# Side-chain substitutions in a minibinder against [ribosomal protein bS18]-alanine N-acetyltransferase

The target was [ribosomal protein bS18]-alanine N-acetyltransferase from Pseudomonadota.

Target sequence: MIAFRPASAPDLAKLAALEAAATPHGWSEPQFRGSLEAGHAFLLLEIDGEVCGHAVSMTVLDEAELLTIVIAPDRQGQGLGQTLLGELLQQLRRQGCSRLFLEVRESNRPARALYAKSGFVETGLRKHYYPTASGREHAVLMELEL

Starting binder sequence: SKEQLEKYRELLRLIRRLVEKFFELVKESEDDDDEEENEKNAKKVADTLEELEEKFEEVEKNGNEKAIEAFEKFAKQFYRIVWKLIRELWQ

The predicted pose of the binder on its target:
């Protein structure tokens, strides 16, 4: 049973654990706490009551930005990323948001494919934005009209 | 309208809280190699917040569409910039 809910402070350690399992560049629990305290929107994906993914976004007036999206590694490859992003888009549309922005590592091909499939278009590039083990890589800027 | 102004006041409260968080992080980082850069950014953030509040005062005073558009555009840009600065300090 797939379900969606917001996060609260007791959830944040789990979200940080999911980030660490999914990516070497994952958010820490303090970073999640900072976003929660800033009033950013958390959308958790549960399967049979277990949190298996999350998306965090911030909204300013009619615009939003997707800050992070993660599916638990043992649940990847099942379309859950598209399911979670789809629910986020629906909620943002109901709130009256007109555009959703994001920035993604150039090398993150799975995420870029997910975003393109969902209708995001590339709008720009930030050169050498993200650190890597050997230097830096570009950020691809993407945008979706809601 | 009164509802629109109250939404803007709530937005300003959130932006002020975010700016306060940024200043806290800058203070915590004062022994870092980037201390001079962080202090320069903090000054710019403080000045920019004052400018945003002045733009809101124009909305309260006149309420015309041009003042509203200027305030909204500035608030959206400023919020994103401050959050990006916070994220860069938050490692």
């Amino acid at each position: 049973m797939i379900a969606f809910r917001p996060a609260s402070a007791p959830d944040l350690a789990k979200l940080a654990a999911l980030e660490a399992a999914a990516t070497p560049h994952g958010w820490s629990e303090p970073q999640f706490r900072g976003s929660l305290e800033a009033g950013h929107a958390f959308l958790l994906l549960e399967i049979d009551g277990e949190v298996c993914g999350h998306a965090v976004s911030m909204t300013v007036l009619d615009e939003a930005e997707l800050l992070t999206i993660v599916i638990a590694p043992d649940r990847q490859g099942q379309g859950l990323g598209q399911t979670l992003l789809g629910e986020l888009l629906q909620q943002l549309r109901r709130q009256g948001c007109s555009r959703l922005f994001l920035e993604v590592r150039e090398s993150n091909r799975p995420a870029r494919a997910l975003y393109a499939k969902s209708g995001f278009v590339e709008t720009g590039l930030r050169k050498h934005y993200y650190p890597t083990a050997s230097g830096r890589e570009h950020a691809v800027l993407m945008e979706l009209e809601l | 309208s009164k509802e629109q102004l109250e939404k803007y006041r709530e937005l300003l409260r959130l932006i002020r809280r975010l700016v306060e968080k940024f200043f806290e992080l800058v203070k915590e980082s004062e022994d870092d190699d980037d201390e001079e850069e962080n202090e320069k950014n903090a000054k710019k953030v403080a000045d920019t917040l004052e400018e945003l509040e002045e733009k809101f005062e124009e909305v309260e005073k006149n309420g015309n569409e041009k003042a509203i558009e200027a305030f909204e555009k500035f608030a959206k840009q400023f919020y994103r910039i401050v959050w990006k600065l916070i994220r860069e300090l938050w490692q």

Binding was never measured; every structure and outcome here is a computed prediction.

## 1. K76L

The binder with K76L was predicted to bind more avidly than the starting design, and the substitution was kept. In the binder's third helix, K76 had formed salt bridges with target D62 and E63. Leucine gave these up but still lay against V60, L61 and E63, suggesting that nonpolar contact could suffice here. Meanwhile, binder K84 gained a hydrogen bond to target Y129, and binder Y79 lost one to target H40.

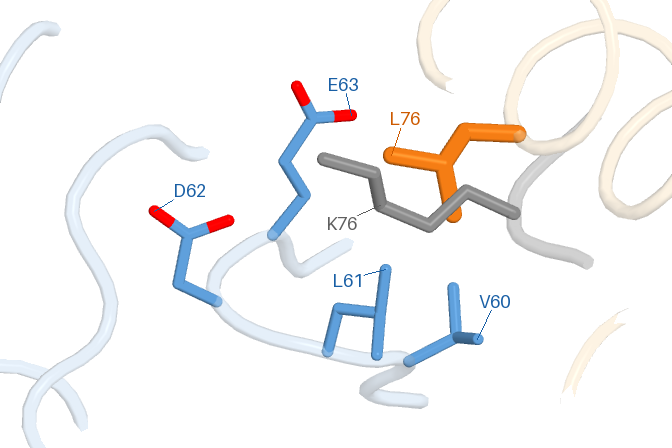
K76L beside target V60, L61, D62 and E63, with the old side chain gray, the new one orange and target residues blue. Each close-up shows one of several predicted models, with close polar atoms joined by dashes; the text counts only contacts that most of the models share.

## 2. R13Q+W83F

With R13Q+W83F, the prediction was much looser binding than for the best design so far. Position 13, in the first helix, made no lasting target contact with either side chain. In the third helix, W83 had touched target A38, H40 and M58, whereas the smaller phenylalanine reached only H40. That lost contact was the likelier cause, although the pairing left it unproven.

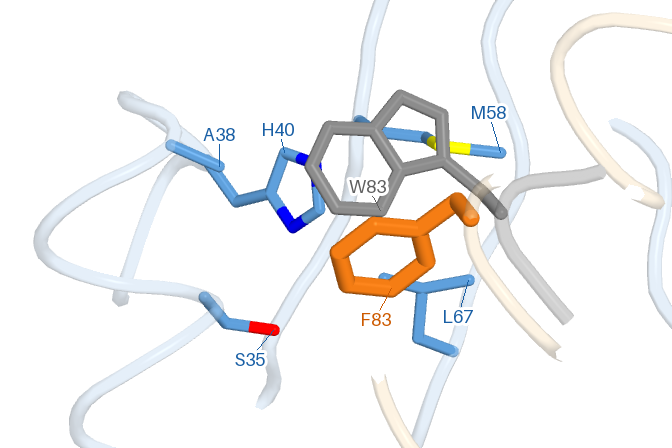
W83F with target S35, A38, H40, M58 and L67.

## 3. R87L

The modelled effect of R87L on binding was detrimental. Late in the third helix, leucine preserved arginine's contact with target W27 and the backbone hydrogen bond to Q31, so local contacts did not explain the decline. Nearby, however, binder K84 lost its hydrogen bond to target Y129.

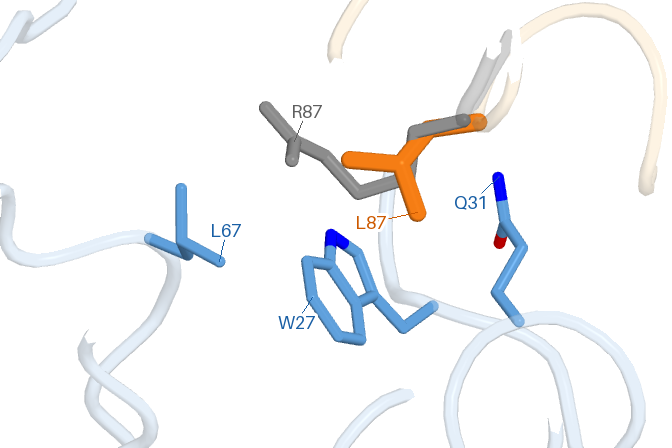
R87L with target W27, Q31 and L67.

## 4. W83F

For W83F alone, the computed verdict was severe impairment. The new ring touched target H40, M58 and L67 but lost A38, and binder L76 lost contact with target E63. Phenylalanine may have filled this site less well in this sequence context, and it was enough to account for a decline like that of design 2.

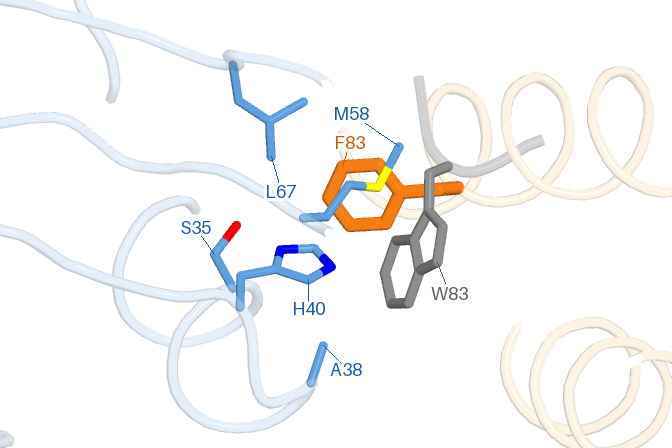
W83F among target S35, A38, H40, M58 and L67.

## 5. L14V+L76N+R87V+W90G

The binder with L14V+L76N+R87V+W90G was expected to bind far less avidly than the best design so far. It could not be placed reliably on the target, so its contacts were unknown. Binder L14 had only grazed target V60, but L76 had covered V60 and L61, R87 had met W27, and W90 had rested on Q31 and G34. Trimming them together plausibly removed too much contact surface.

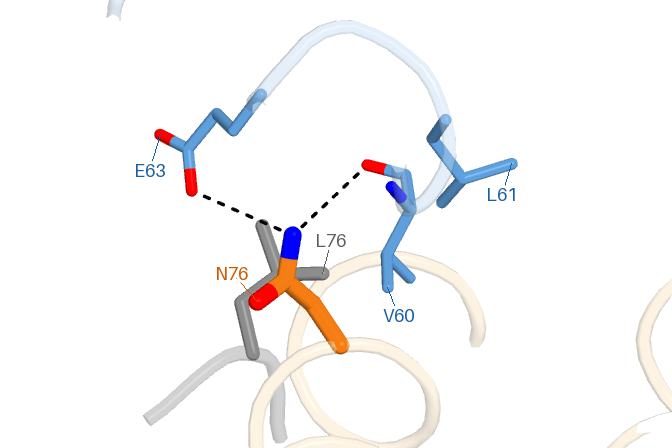
L76N with target V60, L61 and E63.

## 6. K84H

Introducing K84H gave much looser predicted binding, with no dependable binding geometry. K84, in the third helix, had formed a salt bridge with target E103 and a hydrogen bond with Y129. Histidine is shorter and mostly uncharged, which may have mattered in this version of the binder.

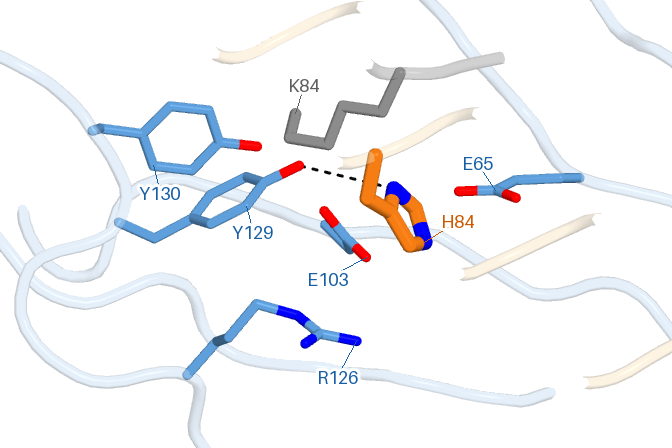
K84H with target E65, E103, R126, Y129 and Y130.

## 7. L85S+W90L

The predicted effect of L85S+W90L was favorable, and both joined K76L in the best design so far. Position 85 had no persistent target contact before or after. Near the binder's C-terminus, W90 had touched target Q31 and G34, while leucine settled against P30 and Q31, perhaps fitting that helical surface better. Binder L11 also gained contact with target V60, and binder L76 exchanged target L61 for F101. Neither substitution could be credited alone.

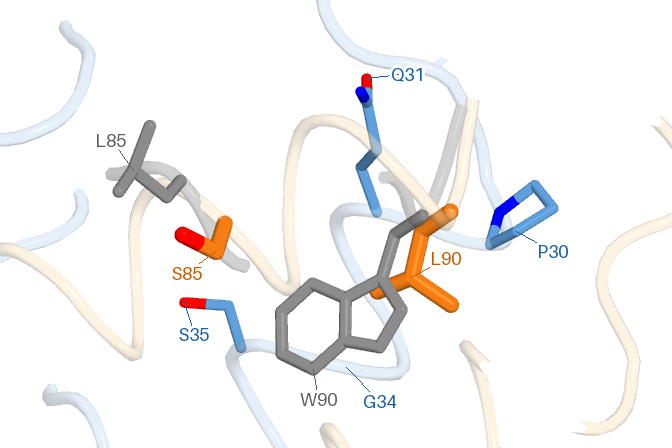
W90L and L85S, with target P30, Q31, G34 and S35.

## 8. L76G+R80F+K84M+R87E

With L76G+R80F+K84M+R87E, the modelled verdict was heavy impairment, and the binder's position became uncertain. Binder R80 had paired with target E65 and E103, and K84 with E103. Removing both positive charges probably left this acidic patch poorly matched. Glycine also removed the side chain that met target V60 and F101, and tends to destabilize helices, while glutamate reversed the charge beside target W27.

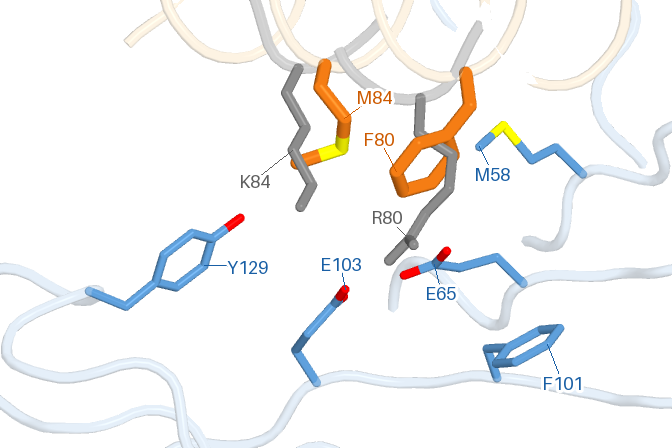
R80F and K84M with target M58, E65, F101, E103 and Y129.

## 9. K84D

The binder with K84D was predicted to bind far less avidly than the best design so far. Aspartate lost the salt bridge to target E103 and the hydrogen bond to Y129, which it now only brushed. A carboxylate near E103 was probably repelled, outweighing any relief from removing lysine's charge near target R126.

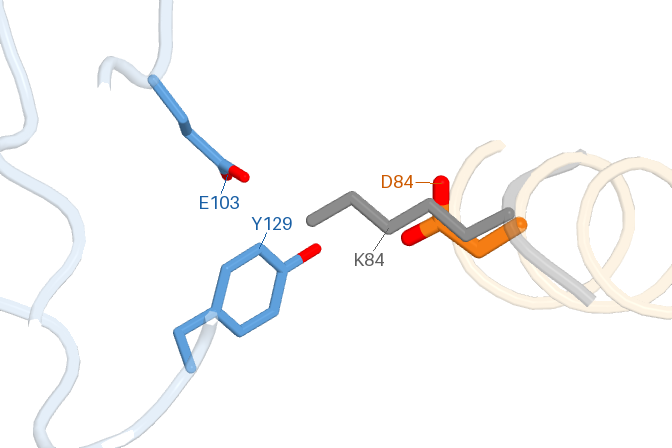
K84D with target E103 and Y129.

## 10. W83F

When W83F was introduced into design 7, the model indicated looser binding, though less drastically than before. Both rings touched target G34, S35 and H40, so the contacts offered no clear explanation. The smaller ring may simply have covered less of that surface.

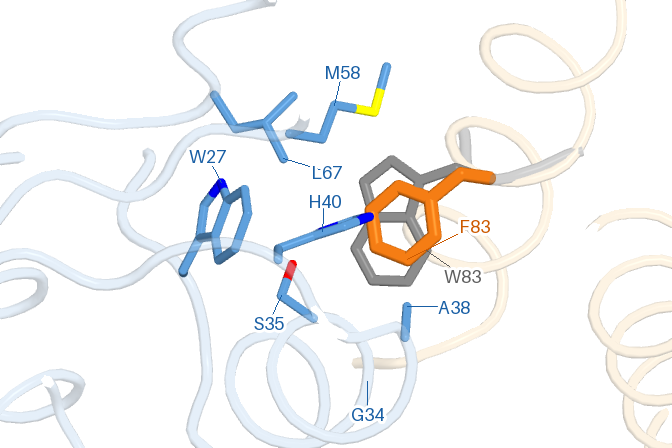
W83F with target W27, G34, S35, A38, H40, M58 and L67.

## 11. L76K

The computed effect of L76K was essentially neutral, and leucine stayed. Lysine restored the salt bridges to target D62 and E63 and touched V60 and L61, but left F101. Binder R80 also lost its salt bridge to target E103. The gains and losses apparently balanced, so leucine's advantage in design 1 depended on context.

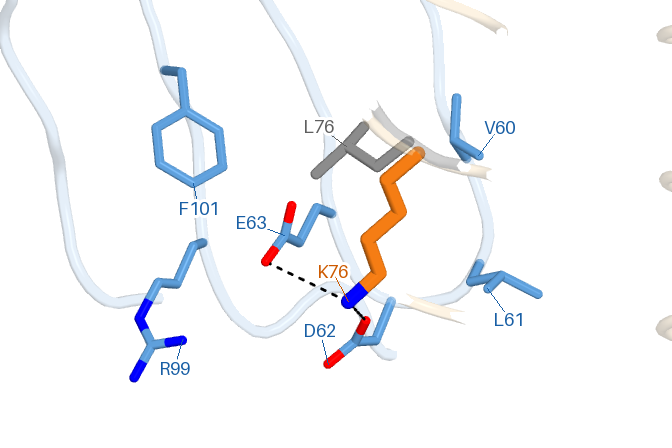
L76K with target V60, L61, D62, E63, R99 and F101.

## 12. K84H

For K84H in design 7, the predicted verdict was no appreciable change, and lysine was retained. Histidine gave up target E103 and Y129 but hydrogen-bonded to E65 and avoided the like-charge approach to R126. Unlike in design 6, a hydrogen-bond donor apparently sufficed here, perhaps because binder R80 already paired with both target glutamates.

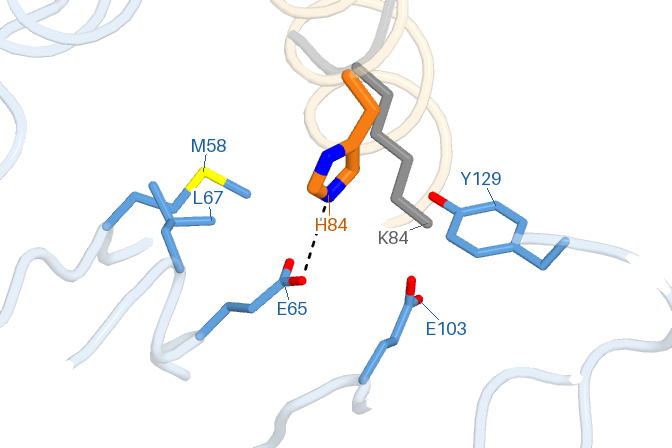
K84H with target M58, E65, L67, E103 and Y129.

## 13. E72W+R87Y

The binder with E72W+R87Y was expected to bind less avidly than the best design so far. At position 72, earlier in the third helix, tryptophan touched target L61 just as glutamate had. Tyrosine kept the contacts with target W27 and Q31 and added a hydrogen bond to W27. Binder L76 lost target F101, but the contacts otherwise left the decline unexplained.

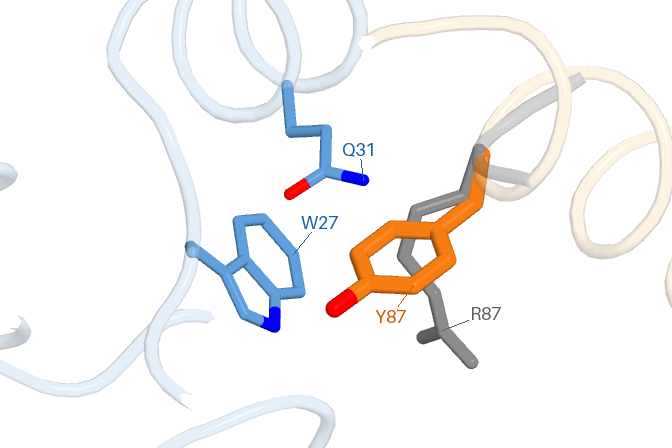
R87Y with target W27 and Q31.

## 14. K21L+R80M+R87K+L90H

With K21L+R80M+R87K+L90H, binding was modelled as much looser, and no trustworthy arrangement emerged. Binder K21, in the first helix, had scarcely reached target E37, and R87K conserved charge. Methionine could not replace R80's salt bridges to target E65 and E103, and histidine put a polar ring where leucine had met target P30. These were the likelier liabilities, though neither was isolated.

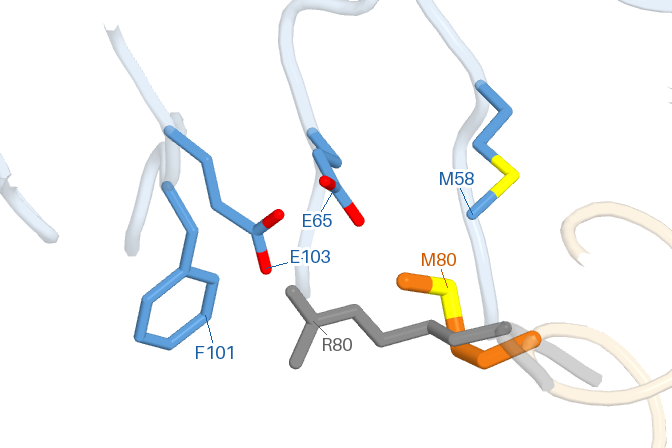
R80M with target M58, E65, F101 and E103.

## 15. E72R+Y79F+R87Q+Q91H

The predicted effect of E72R+Y79F+R87Q+Q91H was strongly detrimental. R72 gained salt bridges to target D62 and E63, and Q87 preserved arginine's contacts. F79 still touched target M58 and V60 but lacked the hydroxyl that had bonded to H40. At the binder's terminus, H91 lost the backbone hydrogen bond to target S28, and binder R80 exchanged target E103 for E63. The new salt bridges evidently did not compensate, but no single cause could be assigned.

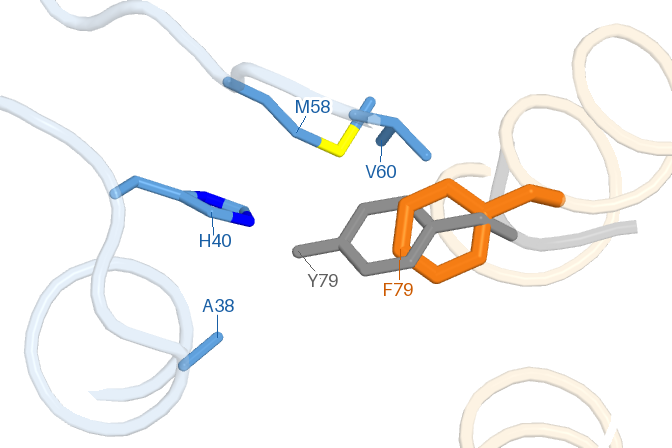
Y79F with target A38, H40, M58 and V60.

## 16. L76K+W83F+R87L+Q91S

For L76K+W83F+R87L+Q91S, the computed verdict was improvement, and all four were kept. K76 regained its salt bridges to target D62 and E63. F83 now touched target A38, M58 and L67 as well as G34, S35 and H40, while L87 maintained contact with W27 and Q31. S91 lost the bond to target S28 and only skimmed Q31. Binder R80 and K84 both moved clear of target R126.

Individually, L76K had been neutral and W83F and R87L unfavorable in the predictions, while Q91S was untested. Together they may have let the helix seat differently, with phenylalanine fitting more fully.

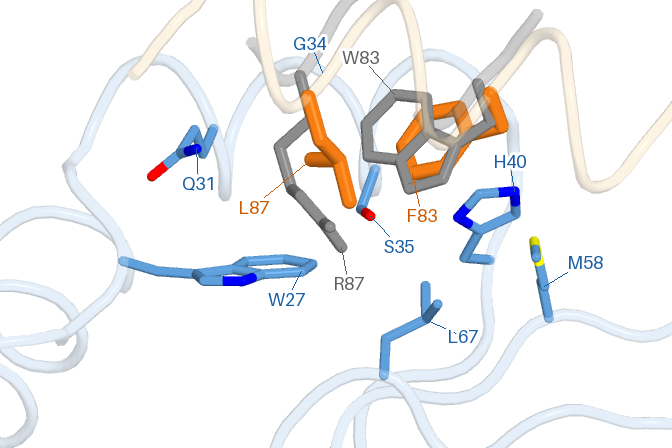
W83F and R87L with target W27, Q31, G34, S35, H40, M58 and L67.

## What the predictions favor

Design 16 was the best overall, with a confidently modelled interface and far better predicted binding than the start. Its net substitutions were W83F+L85S+R87L+W90L+Q91S.

Final binder sequence: SKEQLEKYRELLRLIRRLVEKFFELVKESEDDDDEEENEKNAKKVADTLEELEEKFEEVEKNGNEKAIEAFEKFAKQFYRIVFKSILELLS

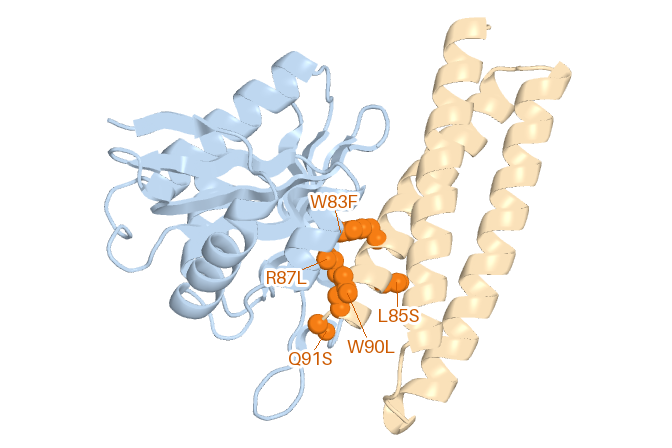
The final complex, with the target pale blue, the binder pale orange and side chains that differ from the start as orange spheres.

The predictions favored an interface carried by the binder's third helix, with first-helix K7, Y8 and L11 resting against target L61. Position 76 suited leucine or lysine, both able to lay a carbon chain against target V60. The best design retained tyrosine at 79 for target H40, and an aromatic ring at 83 between target G34, H40 and M58. It kept arginine at 80 and lysine at 84 facing target E63, E65 and E103, and placed leucines at 87 and 90 against target W27, P30 and Q31.

The models disfavored an acidic residue at 84, as well as combinations that removed R80's charge or shrank several contacting side chains at once. Phenylalanine at 83 and leucine at 87 were favored only as part of the final combination, and histidine at 84 was tolerated in just one background, so such choices are best judged together with their neighbors.